# A nanobody against a Bradyrhizobium RelE/ParE family toxin

The nanobody covered a surface of helices and neighboring strands, with hydrophobic side chains lying among charged ones. The target was a RelE/ParE family toxin of a type II toxin-antitoxin system from an unclassified Bradyrhizobium. All structures and binding effects described here were computed, not measured.

Target sequence: MGQARSLKLRFTTRAANELESVLDYVASHSPGGARRVHMRIKSVFDVLVYYPKAGAQSTHPRLRRLTINPYPYLIYYEVAADEVVIHSVRHTARNPDEFG

Starting nanobody: QVQLVESGGGLVQAGGSLRLSCAASGRTSWLDLMGWFRQAPGKEREIVGAINNEDGSTYYADSVRGRVTISRDYAQNTVYLQMNSLKPEDTAVYYCAAAIIFPGDYFVDDDQYNYWGQGTQVTVSS

This is the structural model for those sequences.
């Protein structure tokens, strides 16, 4: 039984900006809520670096998607050889398949 | 939008000390990690050290361990790099950087940092 290794986590510029916008939006309405959303997002990313295929296959051939339950946000990400690349973080009410 | 502005660079004699400042503006409460990188002419950009914004844990490159201290003023949203016993090989442009998510052991990799300052020159004369 070998030791599990976490993957590197990387954000595209788009994903980083979208995450900031999500947190800013929540903070403007509920500062305590923004802290909880931030902590939940971090826990989801921790899962992805050890279990990169935890999300479902999206309609885009290279992207997987995962809901940040119980919050209405989706993560779109790609699994590469040594890293998970976060491509987008956005509200579930938006069209998740803008990529196609 | 998060913005980072470095200051405090300049010319200093070998053996001297210098304190760099990184003022952060915008919504900085979401930043897990703030840190300092440096790049000497013709060399790769390298980590100097970083501070985890949640628990205050600090991380340092081996090449500077014992000579630098990172600290934070939460009221002013400013991170400091105190450098002591400076050597000519410390001459570089020093960059402040921030990451939204703490990357664990990958804190040394510059592609883990989402926001960057413009840099401040430090020159150590012999």
């Amino acid at each position: 039984m070998g030791q599990a290794r976490s993957l590197k986590l990387r954000f595209t510029t788009r994903a980083a900006n979208e995450l900031e916008s999500v947190l800013d939006y929540v903070a403007s309405h509920s500062p305590g809520g923004a802290r909880r959303v931030h902590m939940r997002i971090k826990s989801v990313f921790d899962v992805l670096v050890y279990y990169p295929k935890a999300g479902a296959q999206s309609t885009h051939p290279r992207l997987r998607r995962l809901t940040i339950n119980p919050y209405p946000y989706l993560i779109y990400y790609e699994v590469a050889a040594d890293e998970v690349v976060i491509h987008s973080v956005r509200h579930t009410a938006r069209n998740p398949d803008e990529f196609g | 939008q998060v913005q980072l502005v470095e200051s405090g660079g300049g010319l200093v004699q070998a053996g001297g000390s210098l304190r760099l400042s990184c003022a952060a503006s915008g919504r900085t409460s979401w930043l897990d990690l703030m840190g300092w990188f440096r790049q000497a002419p013709g060399k790769e950009r390298e980590i100097v050290g970083a501070i985890n914004n949640e628990d205050g844990s600090t991380y340092y490159a081996d090449s500077v361990r014992g000579r630098v201290t990172i600290s934070r003023d939460y009221a002013q949203n400013t991170v400091y790099l105190q450098m002591n016993s400076l050597k000519p090989e410390d001459t570089a442009v020093y960059y402040c950087a921030a990451a939204i998510i703490f990357p664990g052991d990958y804190f040394v990799d510059d592609d883990q940092y989402n926001y960057w300052g413009q840099g401040t020159q430090v020159t150590v004369s012999s």

Numbering runs sequentially along each chain, without an antibody scheme. Each variant was compared with the parent sequence, the best design up to that point.

## CDR1 against the helices

Replacing tryptophan 30 with threonine gave a far better predicted binder. The indole had lain against target Leu23, Ala27, Ala34 and His38 and hydrogen-bonded to Asp24. Threonine kept only the Ala34 and His38 contacts, including a backbone hydrogen bond to the histidine. As the pose shifted, binder Arg27 reached target Leu23 and Ala27, and binder Asp32 hydrogen-bonded to His38. The smaller side chain may have let the loop settle more comfortably. This variant became the parent sequence.

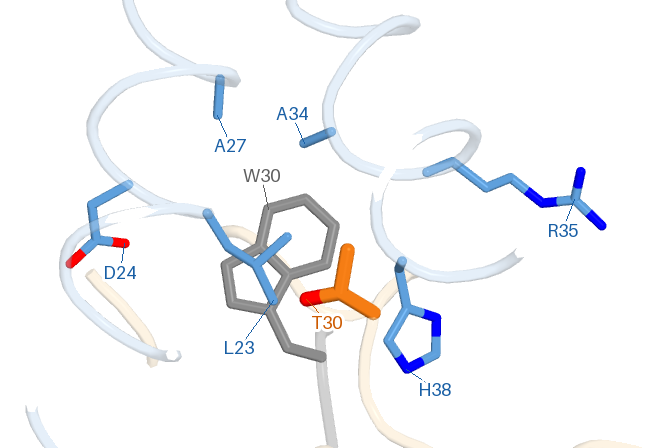
Tryptophan 30 to threonine near target Leu23, Asp24, Ala34 and His38, with the old side chain gray, the new one orange and target residues blue. Dashes in these pictures mark polar contacts in a single prediction; some don't hold up in repeat predictions, and the text doesn't count them.

## CDR3 and the CDR1 flank

Changing isoleucines 100 and 101 to leucine brought a predicted loss. Leu100 still touched target Leu19, Glu20 and Leu23, while Leu101 added Leu19 to its predecessor's partners, Phe11, Lys42 and Phe45. The cost may have lain elsewhere, since binder Asp32 and Asn114 lost their hydrogen bonds to target His38 and Glu20, respectively.

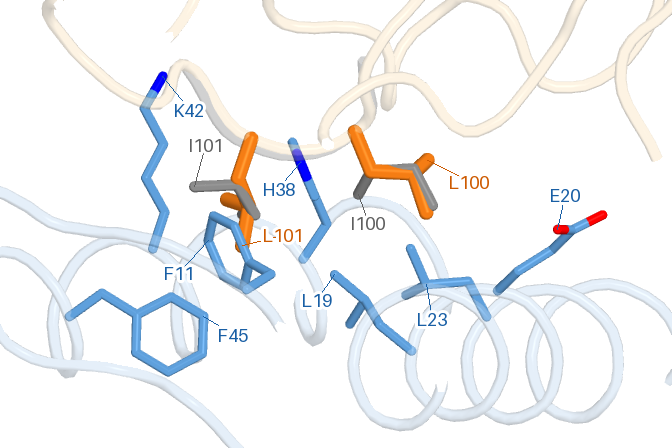
Isoleucines 100 and 101 to leucine, with target Phe11, Leu19, Leu23 and Phe45.

Tyrosine 106 to arginine ranked far lower. The ring had rested on target Lys8, Leu9 and Arg10, with a hydrogen bond to Glu83. In a shifted pose, arginine found the target's Ser6 backbone and a salt bridge to Asp82, but put its positive charge beside Lys8. A neutral ring probably suited this basic strand better.

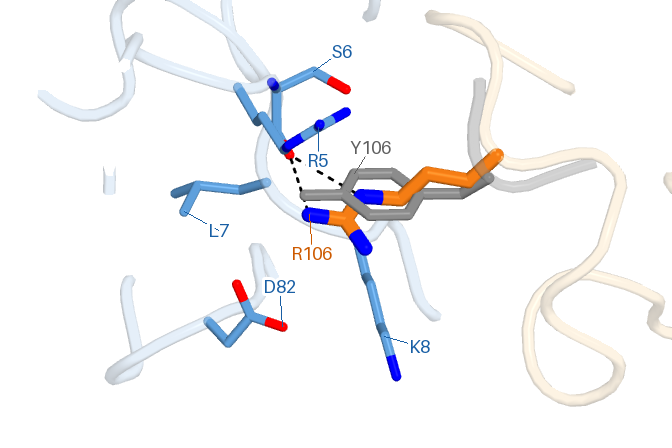
Tyrosine 106 to arginine near target Ser6, Lys8 and Asp82, with the old binder laid onto the new pose.

Leucine 31 to phenylalanine, with isoleucine 101 to glutamine, made a much poorer predicted binder. Leu31 had only grazed target His38, and phenylalanine found no lasting partner. Gln101 hydrogen-bonded to target Asp46 and the Lys42 backbone, but brought a polar amide against Phe11 and Phe45. That may have been costly, although the replacements were not separated and the pose moved.

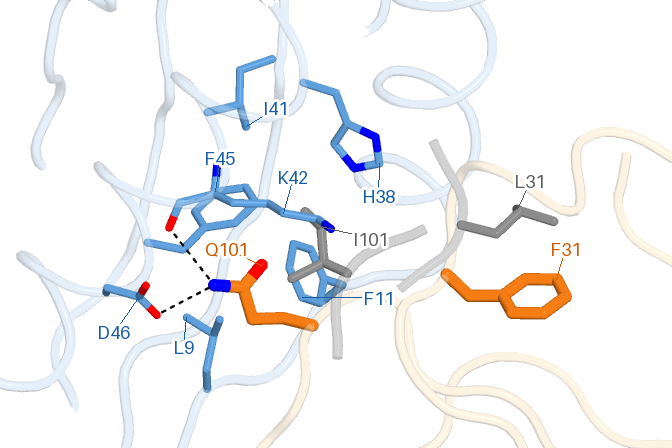
Isoleucine 101 to glutamine and leucine 31 to phenylalanine, with target Phe11, His38, Phe45 and Asp46.

With aspartate 32 changed to glutamine, the design ranked far worse and could not be placed reliably. Aspartate had paired with target Lys42 and hydrogen-bonded to His38. A neutral amide cannot form that salt bridge, which suggested that the charge mattered.

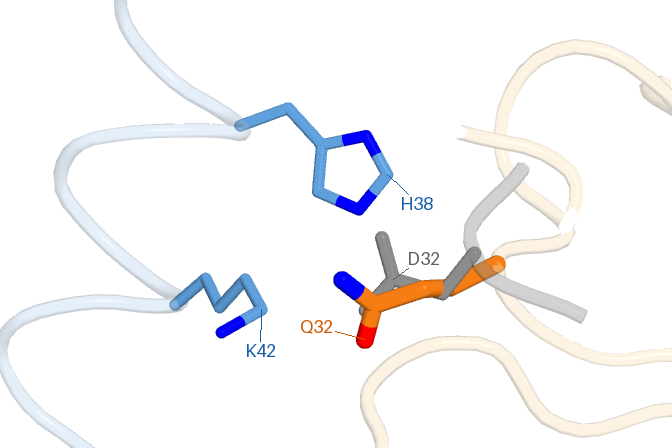
Aspartate 32 to glutamine, with target His38 and Lys42.

Isoleucine 100 to leucine alone produced a large predicted loss. Leucine kept target Leu19 and the backbone hydrogen bond to His38, but traded Glu20 and Leu23 for Ala16. Side-chain shape seemed to matter, though the contacts did not clearly explain why the double leucine variant had suffered less.

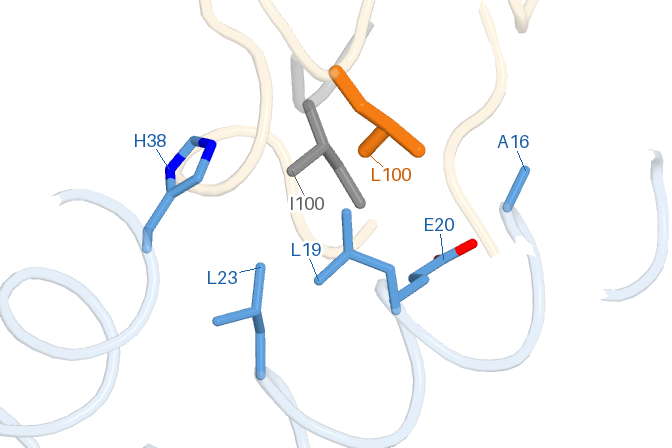
Isoleucine 100 to leucine among target Ala16, Leu19, Glu20 and Leu23.

Leucine 31 to glutamate, combined with tyrosine 115 to histidine, ranked much lower. The parent's leucine had brushed target His38 and its tyrosine had leaned on Glu20. No dependable pose emerged, so neither replacement could be singled out.

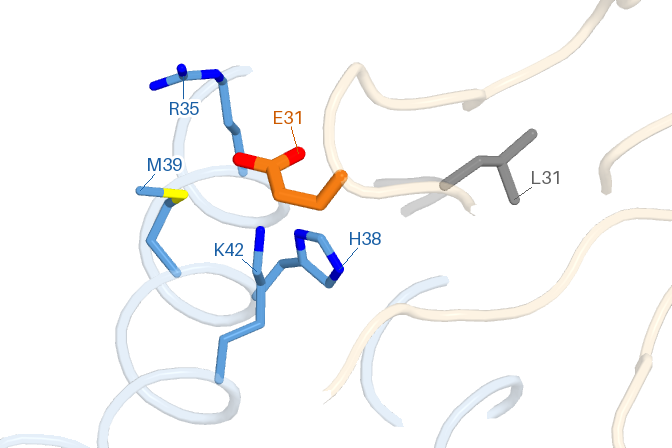
Leucine 31 to glutamate near target Arg35, His38 and Lys42, laid onto the parent's pose.

Serine 29 to arginine was also a far poorer predicted binder, with an uncertain placement. Serine had sat just within reach of target Arg35 and His38. A long cation might have been crowded or repelled there.

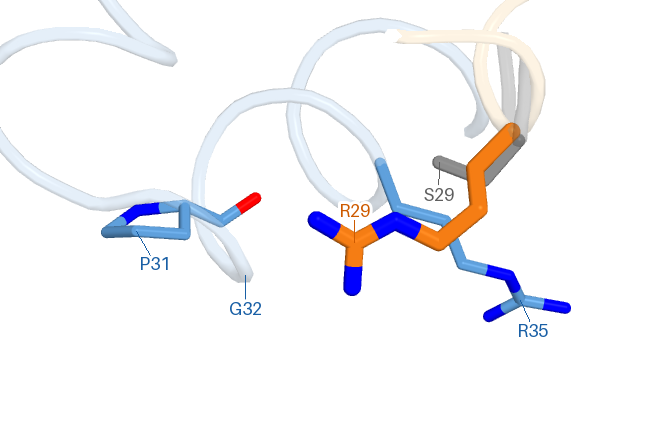
Serine 29 to arginine near target Pro31, Gly32 and Arg35, laid onto the parent's pose.

Returning threonine 30 to tryptophan while changing asparagine 114 to threonine ranked far worse. Thr30 had contacted target Ala34 and His38, and Asn114 had hydrogen-bonded to Glu20. The modelled pose was too doubtful to interpret, but the result agreed with the earlier preference for threonine at 30.

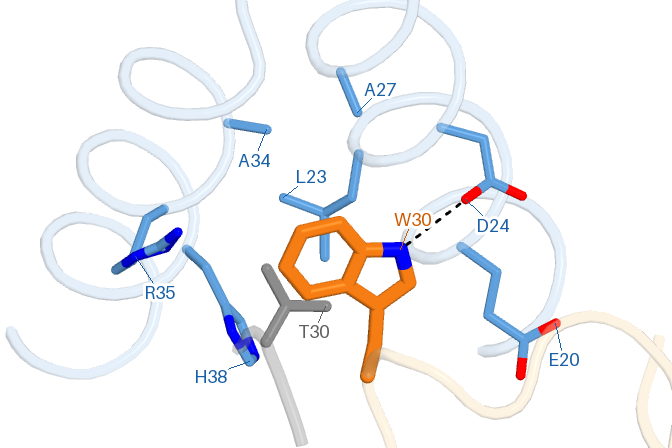
Threonine 30 to tryptophan, with target Leu23, Asp24, Ala34 and His38.

A large predicted loss followed serine 29 to alanine together with tyrosine 106 to arginine. The variant had no trustworthy pose. Serine's contacts had been marginal, whereas removing the tyrosine from the target's Lys8 to Arg10 strand had already been costly alone.

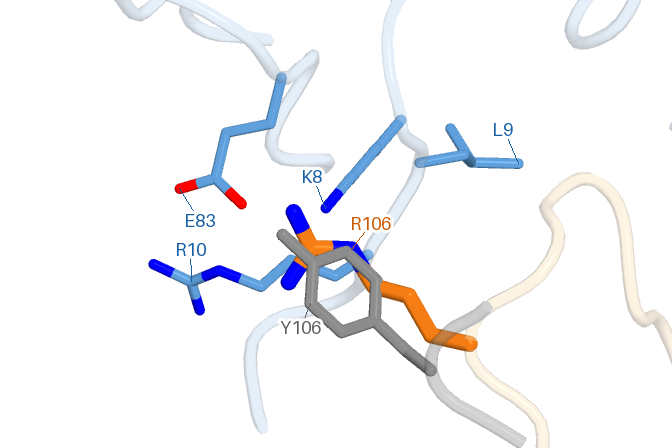
Tyrosine 106 to arginine near target Lys8, Leu9, Arg10 and Glu83, laid onto the parent's pose.

Phenylalanine 102 to leucine ranked far lower and left the binding position unresolved. The ring had scarcely met target Leu9, so contacts did not explain this. It may have supported the shape of CDR3.

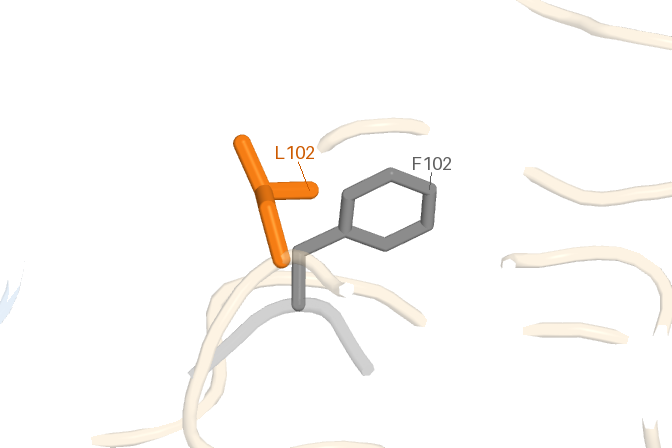
Phenylalanine 102 to leucine, with no target residue close enough to draw.

## The CDR3 rim and center

Asparagine 114 to tyrosine gave a much poorer predicted binder. The small amide had hydrogen-bonded to target Glu20, while the ring lay on Thr13 and Ala16 instead. Binder Tyr115 gained a hydrogen bond to Glu20, but Ile100 lost target Leu23, suggesting that the added bulk disturbed nearby packing.

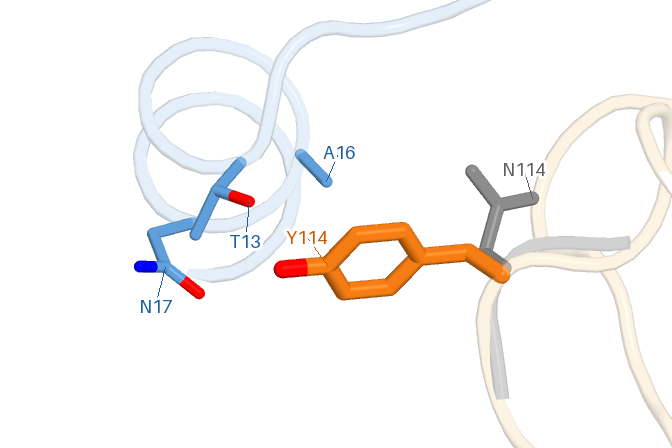
Asparagine 114 to tyrosine near target Thr13, Ala16 and Asn17, with the old binder laid onto the new pose.

Pairing tyrosine 106 to arginine with aspartate 111 to valine ranked far worse. Valine touched target Lys8 and Arg10, where aspartate had held no stable contact. Arg106 again reached target Asp82, but sat near the like charges of Arg5 and Lys8. The pose shifted, and binder Glu54 lost its salt bridge to target Lys42.

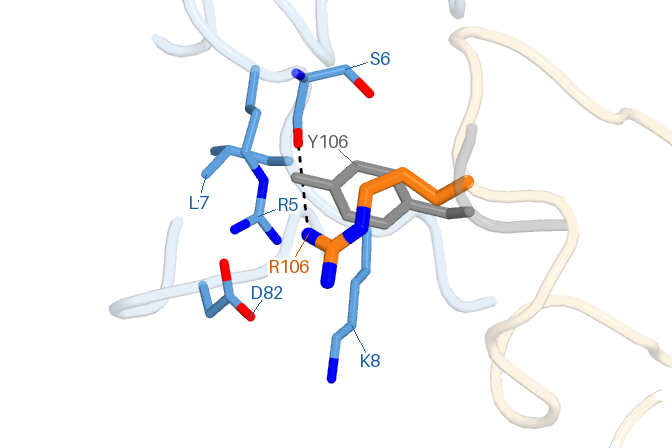
Tyrosine 106 to arginine near target Arg5, Lys8 and Asp82, with the old binder laid onto the new pose.

Tyrosine 115 to leucine caused a large predicted loss. Tyrosine had rested against target Glu20, and the shorter leucine made no persistent contact. New salt bridges from binder Asp109 and Asp111 to target Lys8 apparently did not compensate.

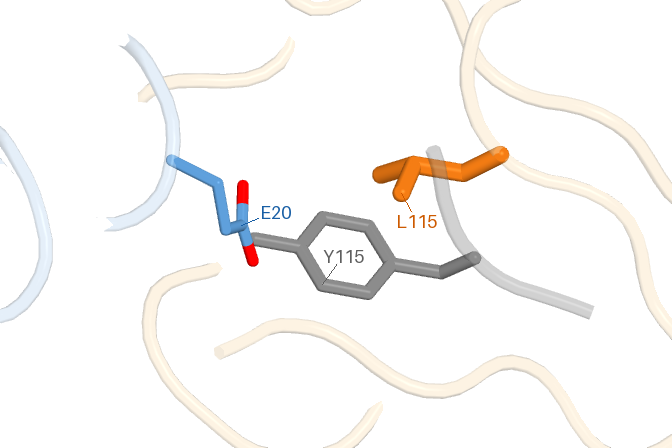
Tyrosine 115 to leucine beside target Glu20.

The variant with isoleucine 100 to leucine and glutamine 112 to serine ranked lower. In an altered pose, Leu100 again exchanged target Glu20 and Leu23 for Ala16. Glutamine had touched target Arg10 and hydrogen-bonded to the Phe11 backbone, whereas serine only skimmed Lys8 and Leu9, probably for lack of reach.

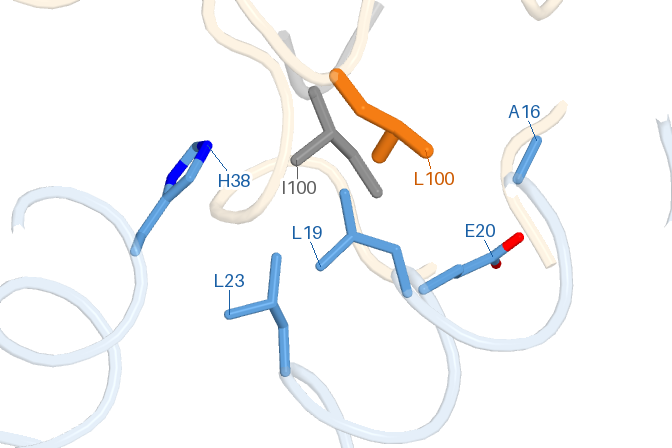
Isoleucine 100 to leucine, with target Ala16, Leu19, Leu23 and His38.

Isoleucine 101 to valine, together with proline 103 to leucine, yielded a better predicted binder. Valine retained target Phe11, Lys42 and Phe45. Proline had hardly reached target Leu9, but leucine packed against Leu9, Phe45 and Asp46. The pose shifted, bringing the binder's N-terminus onto target Glu20 while binder Arg27 lost its salt bridge to Asp24. Wider hydrophobic coverage was a plausible explanation, though neither replacement was tested alone. Both were carried into the new parent sequence.

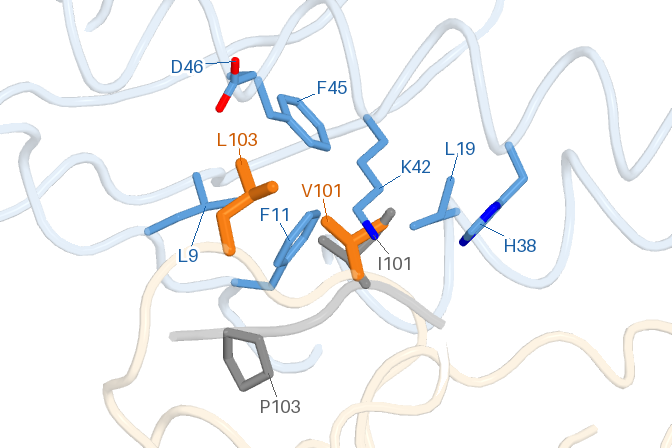
Isoleucine 101 to valine and proline 103 to leucine, with target Leu9, Phe11, Phe45 and Asp46.

## The edges near target Asp24 and Lys8

Changing both arginine 27 and glutamine 112 to lysine ranked far worse. Lys27 still touched target Asp24, although binder Thr28 lost its backbone hydrogen bond there. In this parent, Gln112 had contacted target Lys8 and hydrogen-bonded to the Leu9 backbone. Lys112 made only a glancing contact with Leu9, and its charge may have been unwelcome on the basic strand.

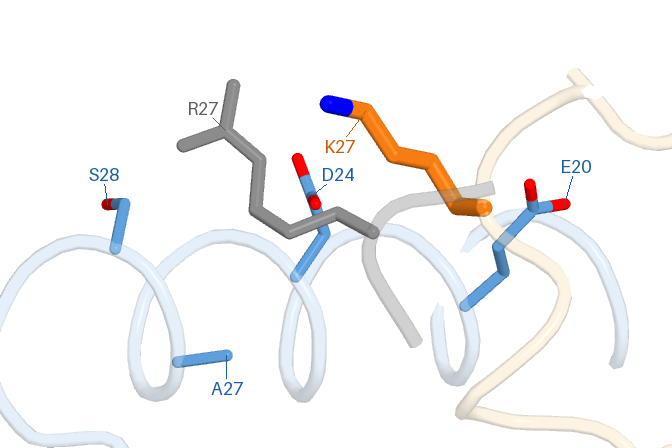
Arginine 27 to lysine near target Glu20, Asp24, Ala27 and Ser28.

Tyrosine 106 to arginine in the new parent was a predicted loss. Tyrosine had packed against target Lys8, while arginine only brushed Ser6, Leu7 and Lys8. Binder Asp109 also lost its salt bridge to Lys8, again suggesting a poor site for another cation.

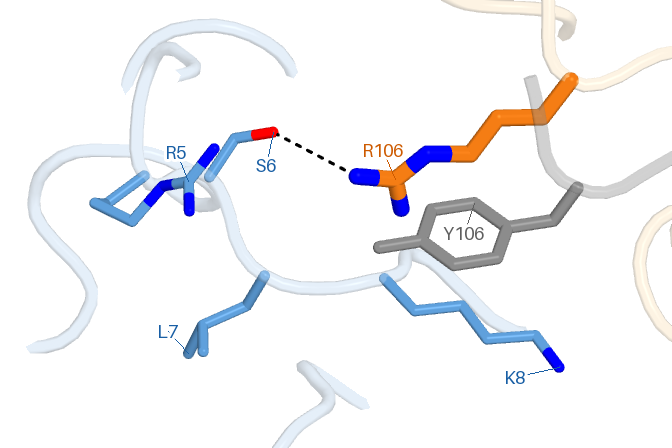
Tyrosine 106 to arginine beside target Arg5, Ser6, Leu7 and Lys8.

## The resulting interface

The best design carried tryptophan 30 to threonine, isoleucine 101 to valine and proline 103 to leucine. It ranked far higher than the start, with moderate confidence in its predicted interface.

Final nanobody: QVQLVESGGGLVQAGGSLRLSCAASGRTSTLDLMGWFRQAPGKEREIVGAINNEDGSTYYADSVRGRVTISRDYAQNTVYLQMNSLKPEDTAVYYCAAAIVFLGDYFVDDDQYNYWGQGTQVTVSS

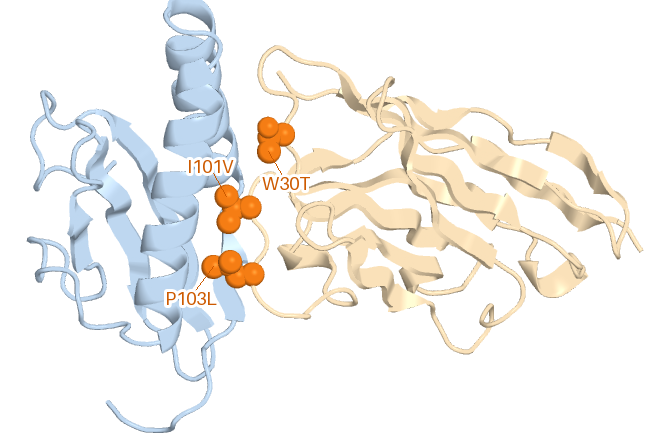
The final complex, with the target pale blue, the binder pale orange and side chains differing from the start as orange spheres.

The predictions favored an aliphatic center, with binder Ile100 against target Leu19 and the Val101 and Leu103 pair covering Leu9, Phe11 and Phe45. Binder Phe102 was worth keeping despite little contact. CDR1 did best with small residues at 29 and 30, near target His38, and with Asp32 joining binder Glu54 at target Lys42. Along the target's Lys8 strand, the favored design offered Tyr106, acidic Asp109 and Asp111, and Gln112 to hydrogen-bond to the backbone. On the helix bearing target Ala16 and Glu20, it offered a compact Asn114 and the longer, polar ring of Tyr115.

The predictions argued against added positive charge near target Lys8 or Arg35, bulky rings at binder positions 30 and 114, leucine at 100, 102 or 115, and loss of the acid at 32.